Designing a nanobody against an archaeal ACT domain

How can a binder cover exposed hydrophobic side chains while satisfying the polar groups around them? This ACT domain-containing protein from a Candidatus Lokiarchaeota archaeon presents leucines and tyrosines on its strands, alongside serines and charged residues that are costly to strip of water. The structures here, and all effects on binding, are a model's informed guesses rather than measurements.

Target: MLTQLSIYLKNRPGQLARFATLLVENDIEIRAITVAENEEYGLILLLVDKPDKCIKLLEEKDHIYSITKVIAVKVLSDEGHTKGLLKISKVLGENNVNIEYMYSTLVKDESLLILRVNDNEMAMEVLKENNFLLEEREKI

Starting nanobody: QVQLQESGGGLVQAGGSLRLSCAASGSGVDSYDMTWYRQAPGKQREWVATMTTNGQTAYASSVEGRFTLSRDNAKNTVYLQMNSLKPEDTAVYYCNLGPLFAGYWGQGTQVTVSS

A model of the two together, with the target as the first chain:
């Protein structure tokens, strides 16, 4: 499983650019990102190459953040990405695992998705048995 | 599935206090950011307060200093202590687990503050 950082930023122009500048200045590379917002703040869901360094930086700057475990899945493409996603969705659903959200990575291999699920243990077991997980030696 | 149940709402005079509870089942409250929203009749839903998975808290400016979040992981419950209540705090209060569209919502609890 991977460590996702969820960062709360004020919902004002330029806030994402300020946050990205902070990452650049500290040599932290974004592997995956998505954004949601509400009335007062934006929520950035983030995977980085250096999560521990990023956490220290967030604490030093008094950013509000949370940590979530997420799963990287290979959408195997020998029959196309749509069928790959169908197989993943079906096997998780048959095992009563809910996909709470998903987003893509910024890495060039577009066959990777980041999932948050309601049952990590069952999801990891089922996804491993069906060869949808990244192996330990594979990196995002 | 994660289910949420709010409780602790009611009628209170201005300057009074209430403690709202949000009890979760199907997942731990420390696995999600917990957020309180409120909605007054005819108004848009308003963010009130958030507790992150690591226990950090943030409050809307309209409630900061008056409202306090706390969490009891053993009871799988988050609390909103509301002090110095004002008539403008009158609303249905909802708890929500998780960011984005995957959020789990309770049914809401009514808070009414009379003058």

Numbering runs sequentially along each chain, not by an antibody scheme. Substitutions are always in the binder, and target residues are labelled as such. Each trial modifies the working design, the best one so far.

Trial 1. In Y32L+T50K, the original CDR1 tyrosine hydrogen-bonds to target E100 and lies against it and R116, while the CDR2 threonine touches target Y8. The variant is predicted to fall far short of the working design. No reliable pose emerges. Losing the hydroxyl or burying a lysine could each be responsible.

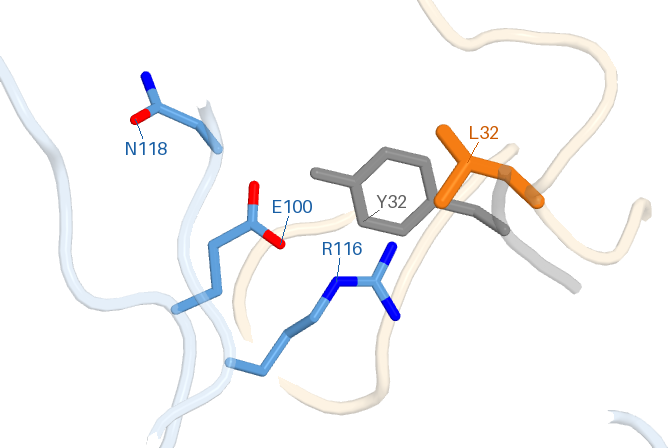
Y32L near target E100, R116 and N118, with the old side chain gray, the new one orange and target residues blue. These views use one predicted model apiece and draw its polar contacts as dashes; the text counts only contacts that most of the models share.

Trial 2. Y32E+T52L+T53S+Q56V changes that tyrosine and three CDR2 residues that line target H63 to I67, two through hydrogen bonds to its backbone. Bearing these substitutions, the binder is expected to bind much less strongly. Its placement is uncertain, but a glutamate beside target E100 could be repelled, and valine cannot make glutamine's side-chain hydrogen bonds.

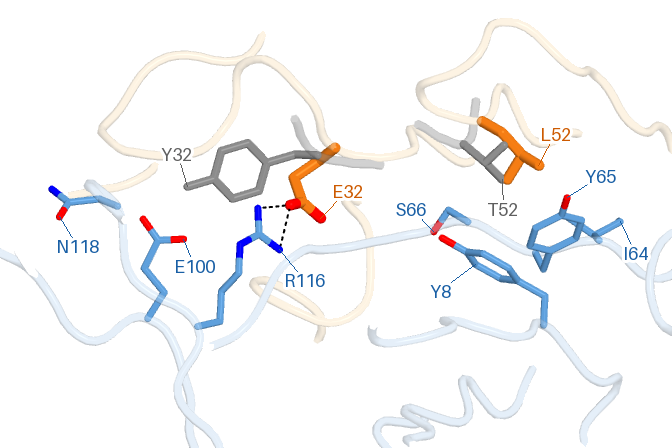
T52L and Y32E with target Y65, S66, E100 and R116.

Trial 3. Y32W+D33E+T53P+L100E alters Y32 and T53, plus D33, which hydrogen-bonds to target Y8 and S66, and CDR3's L100, which rests on target A36 and Y101. The computed result is a large loss relative to the working design. With no trustworthy pose, a charge on a hydrophobic patch is only one suspect.

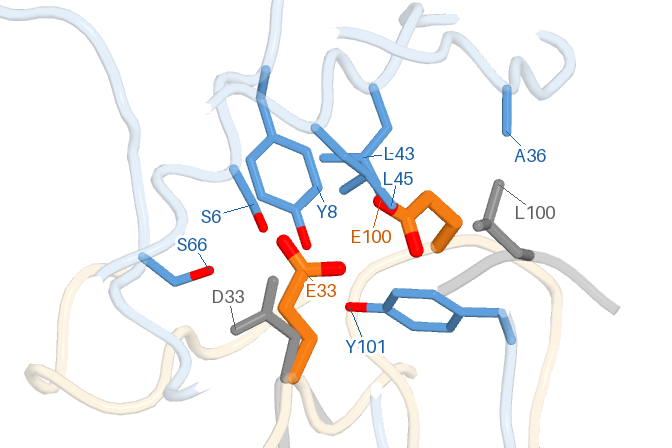
L100E and D33E laid onto the earlier design's pose, near target Y8, A36, S66 and Y101.

Trial 4. D33H+L100P replaces the same aspartate and leucine, one a polar contact and the other a nonpolar one. There is reason to expect much weaker binding. Again the model cannot place the binder confidently. Histidine may not fit the aspartate's hydrogen bonds, and proline may distort CDR3.

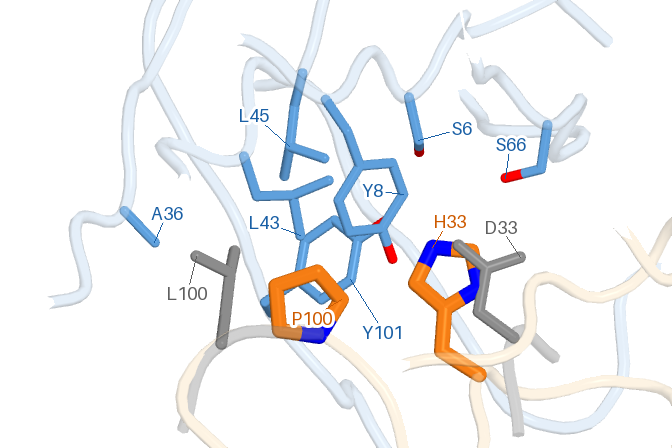
L100P and D33H with target Y8, A36, S66 and Y101.

Trial 5. A58F+L100F changes a CDR2 alanine that grazes target I64, and the leucine on target A36 and Y101. Introduce the pair and you get a predicted improvement, making this the working design. F58 meets target Y8, Y41 and I64, while F100 adds target L43 and L45 to the leucine's contacts. Both rings probably bury more hydrophobic surface, though their contributions are not separated here.

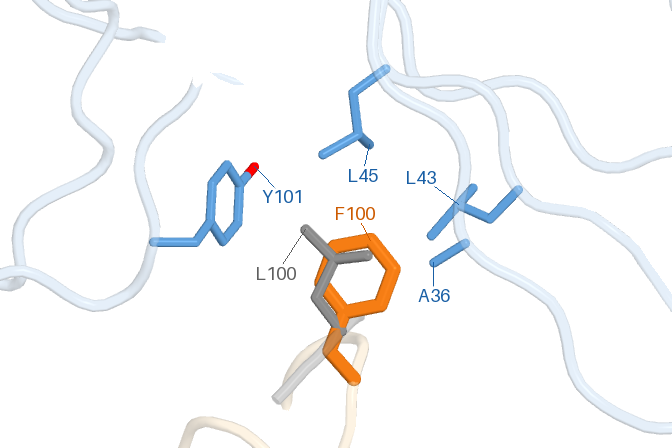
L100F with target A36, L43, L45 and Y101.

Trial 6. D33E+F100W lengthens the acid bonded to target Y8 and S66 and enlarges the ring on the leucine patch. This binder underperforms the working design in the prediction. E33 gains a salt bridge to target R116 but loses target S66, and W100 loses target Y101. A new salt bridge apparently need not compensate for a disturbed fit.

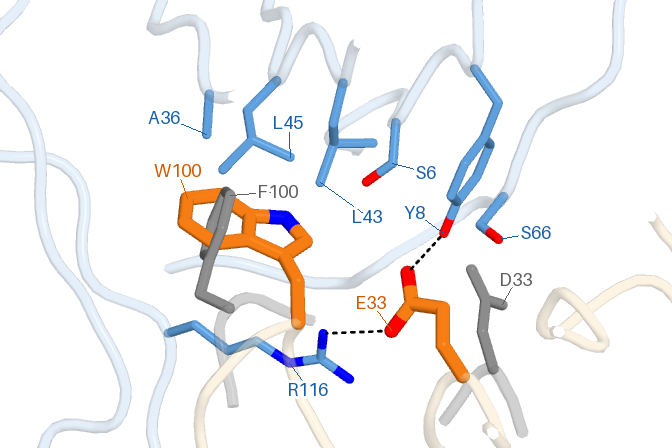
F100W and D33E with target Y8, L43, L45, S66 and R116.

Trial 7. S31G+D33A trims that aspartate and a serine whose backbone hydrogen-bonds to target R116. So modified, the binder is predicted to bind less strongly. Both small residues only brush the target, and their predecessors' hydrogen bonds disappear. That is the likely cost, perhaps compounded by glycine's flexibility.

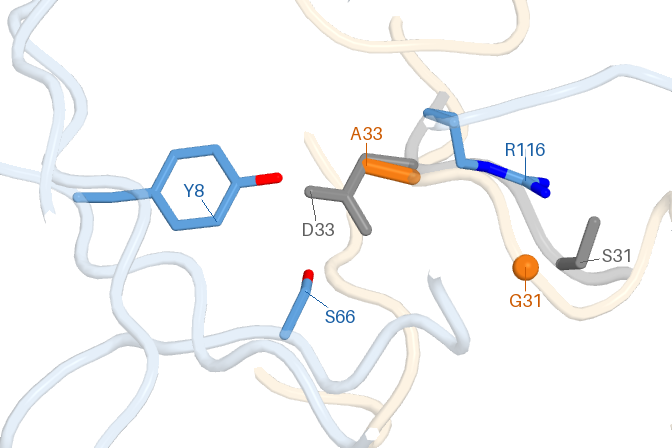
D33A and S31G with target Y8, S66 and R116.

Trial 8. A102L enlarges a CDR3 alanine that scarcely reaches target E100. The modelled result is a gain, and the substitution is kept. L102 itself only skims target A36 and Y101. However, F100 shifts from target A36, L45 and Y101 toward Y8 and E37, and framework W47 picks up target N38. The benefit may come from reseating the loop.

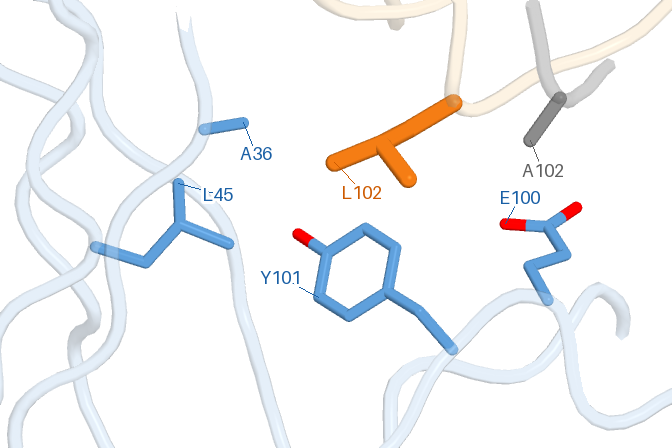
A102L with target A36, L45, E100 and Y101.

Trial 9. P99L+Y104N changes two CDR3 residues: a proline against target L43, and a tyrosine hydrogen-bonded to target N98 and E100. Expect binding to be much weaker. L99 adds target L45 and Y101, but N104 makes no lasting contact, and binder S61 loses its bond to target E40. Extra packing seemingly cannot replace the tyrosine's bonds, the proline's rigidity, or both.

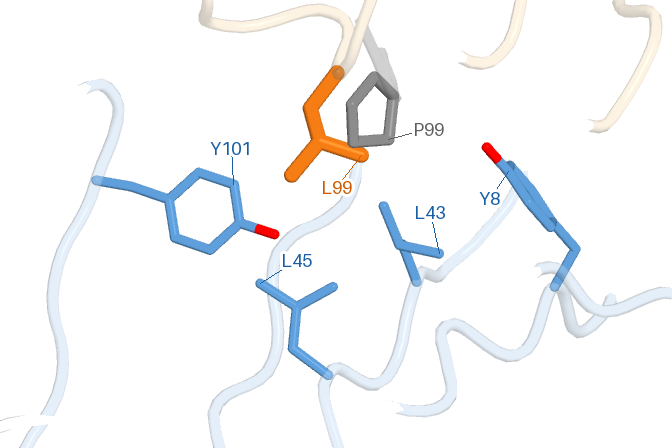
P99L with target Y8, L43, L45 and Y101.

Trial 10. F58G removes the ring lying against target Y8, Y41 and I64. Make this change and a steep decline in binding is predicted. Glycine retains only a glancing contact with target I64. Because the substitution stands alone, it argues directly for F58, probably as a cover for those three side chains.

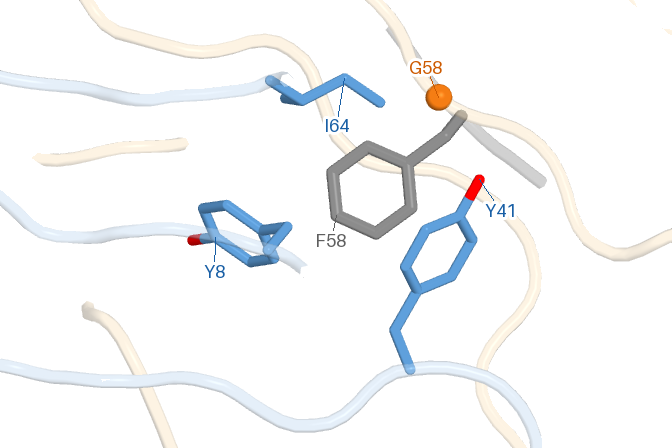
F58G with target Y8, Y41 and I64.

Trial 11. V29I+M34A changes two CDR1 residues with no persistent target contact. The resulting binder is predicted to outperform the working design and replaces it. Neither new residue engages the target, so contacts do not explain the gain. A change in the loop's internal support is one possibility.

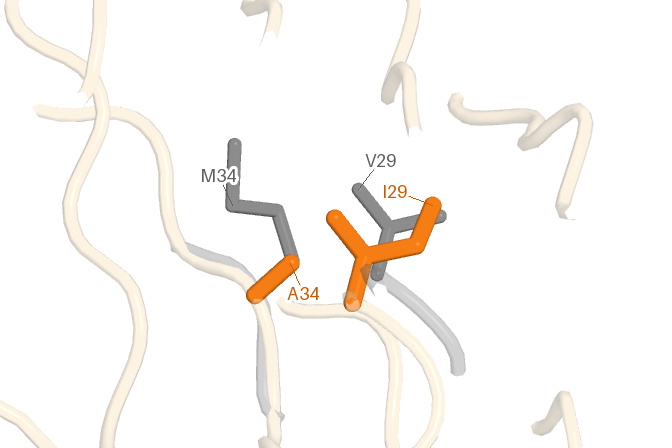
V29I and M34A, with no target residue close enough to draw.

Trial 12. In G28I+S31L+F100L+F101D, G28 starts clear of the target, S31 bonds to target R116, F100 touches target Y8, E37, N38, Y41 and L43, and F101 touches target A36. With these substitutions, the binder is expected to bind less strongly. L31 keeps the backbone bond, while I28 and D101 make no stable contact. L100 gains target A36 but gives up Y8, N38 and Y41, a plausible source of the loss.

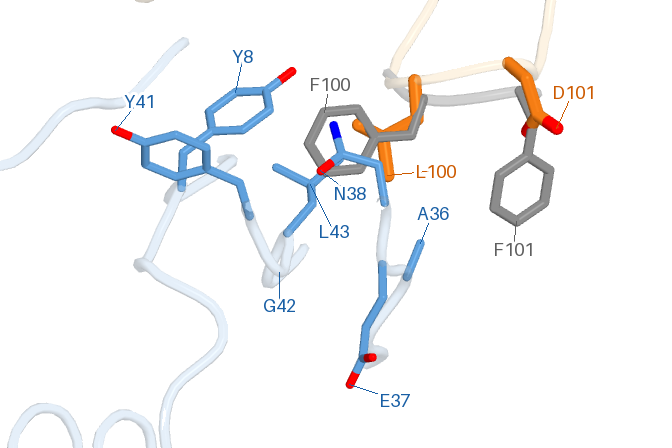
F100L and F101D with target Y8, A36, N38, Y41 and L43.

Trial 13. S31Q+Y32F+F58I+P99Y changes the two CDR1 residues facing target R116, the ring on target Y8, Y41 and I64, and the proline on target L43 and Y101. The computed outcome is a large loss. Q31 and I58 keep the same partners, and Y99 adds hydrogen bonds to target S6 and T68, but F32 loses target E100. The missing hydroxyl may matter, as may replacing the proline or shrinking F58.

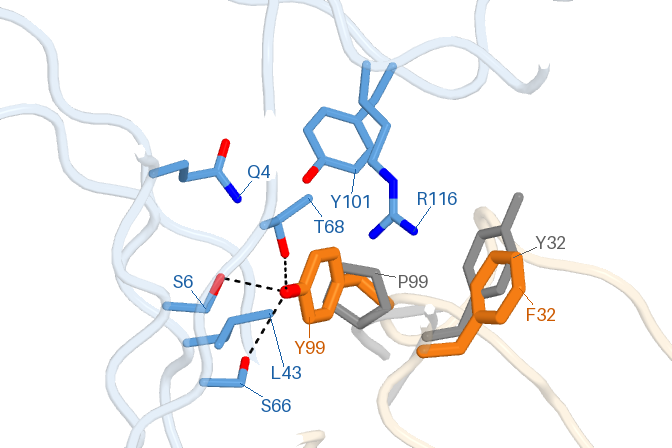
P99Y and Y32F with target S6, L43, T68, Y101 and R116.

Trial 14. Y32W+T53P replaces the tyrosine bonded to target E100 and the threonine bonded to the backbone of target I67. There is reason to expect far weaker binding. Both new residues still lie against the target, but neither keeps its hydrogen bond. Binder D33 also loses target S66, suggesting a wider disruption of the polar contacts.

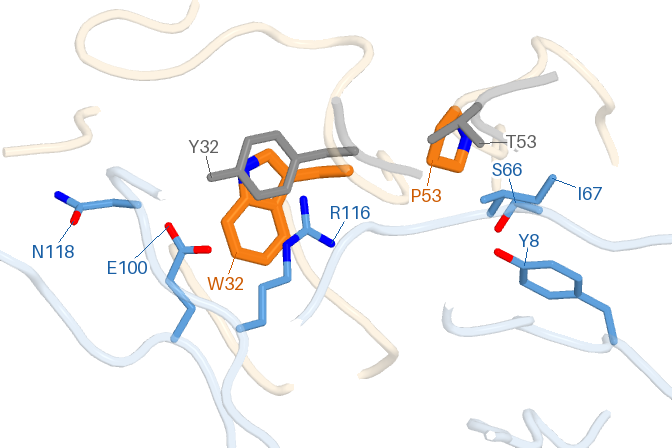
Y32W and T53P with target S66, I67, E100 and R116.

Trial 15. G28T+S31L+Q56R+F101D revisits G28, S31 (bonded to target R116) and F101 (on target A36), and changes Q56, which touches target I64 and bonds to the backbone of target H63 and Y65. Introduce these and predicted binding improves, so all four are kept. R56 forms a salt bridge with target D62 and still touches target I64, although CDR2 loses several backbone bonds to the target. L31 keeps its bond, and T28 and D101 have no consistent contact. The salt bridge is an attractive explanation, but no variant isolates it.

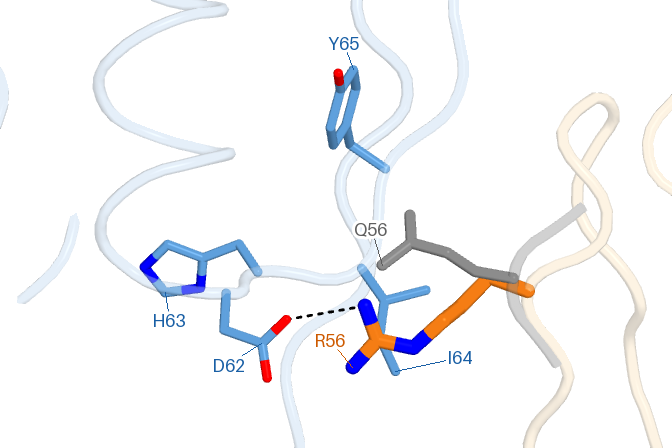
Q56R with target D62, H63, I64 and Y65.

This design is the best overall, with a confidently modelled interface and predicted binding far better than the start. It carries G28T+V29I+S31L+M34A+Q56R+A58F+L100F+F101D+A102L.

Final nanobody: QVQLQESGGGLVQAGGSLRLSCAASGSTIDLYDATWYRQAPGKQREWVATMTTNGRTFYASSVEGRFTLSRDNAKNTVYLQMNSLKPEDTAVYYCNLGPFDLGYWGQGTQVTVSS

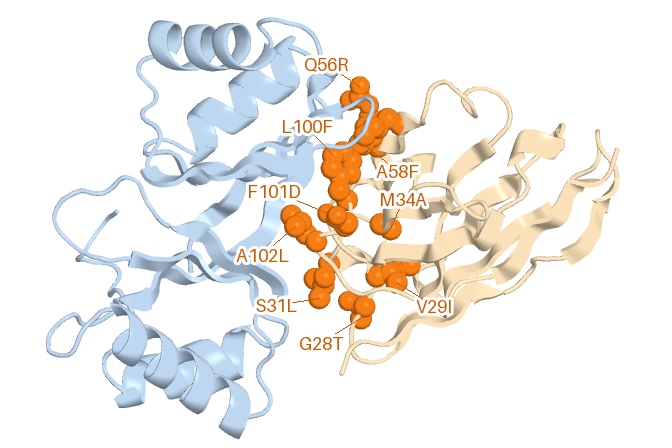
The final complex, with the target pale blue, the binder pale orange and side chains that differ from the start as orange spheres.

The predictions favor phenylalanines at binder positions 58 and 100, together covering target Y8, Y41, L43 and I64, with leucine at 102. Around them, they favor precise polar partners: Y32 and Y104 for target E100, D33 for target Y8 and S66, and possibly R56 for target D62. P99 rests on target L43 and Y101, and framework W47 and S61 hold the target loop around E40. Position 31 bonds through its backbone and accommodates leucine.

The predictions discourage removing the ring at 58. Variants that replace Y32, D33, P99 or Y104, put proline at 53, or move away from phenylalanine at 100 also fare worse, though always with other substitutions present. Extra contacts appear to be a poor trade when they cost the hydrogen bonds around target E100 and Y8.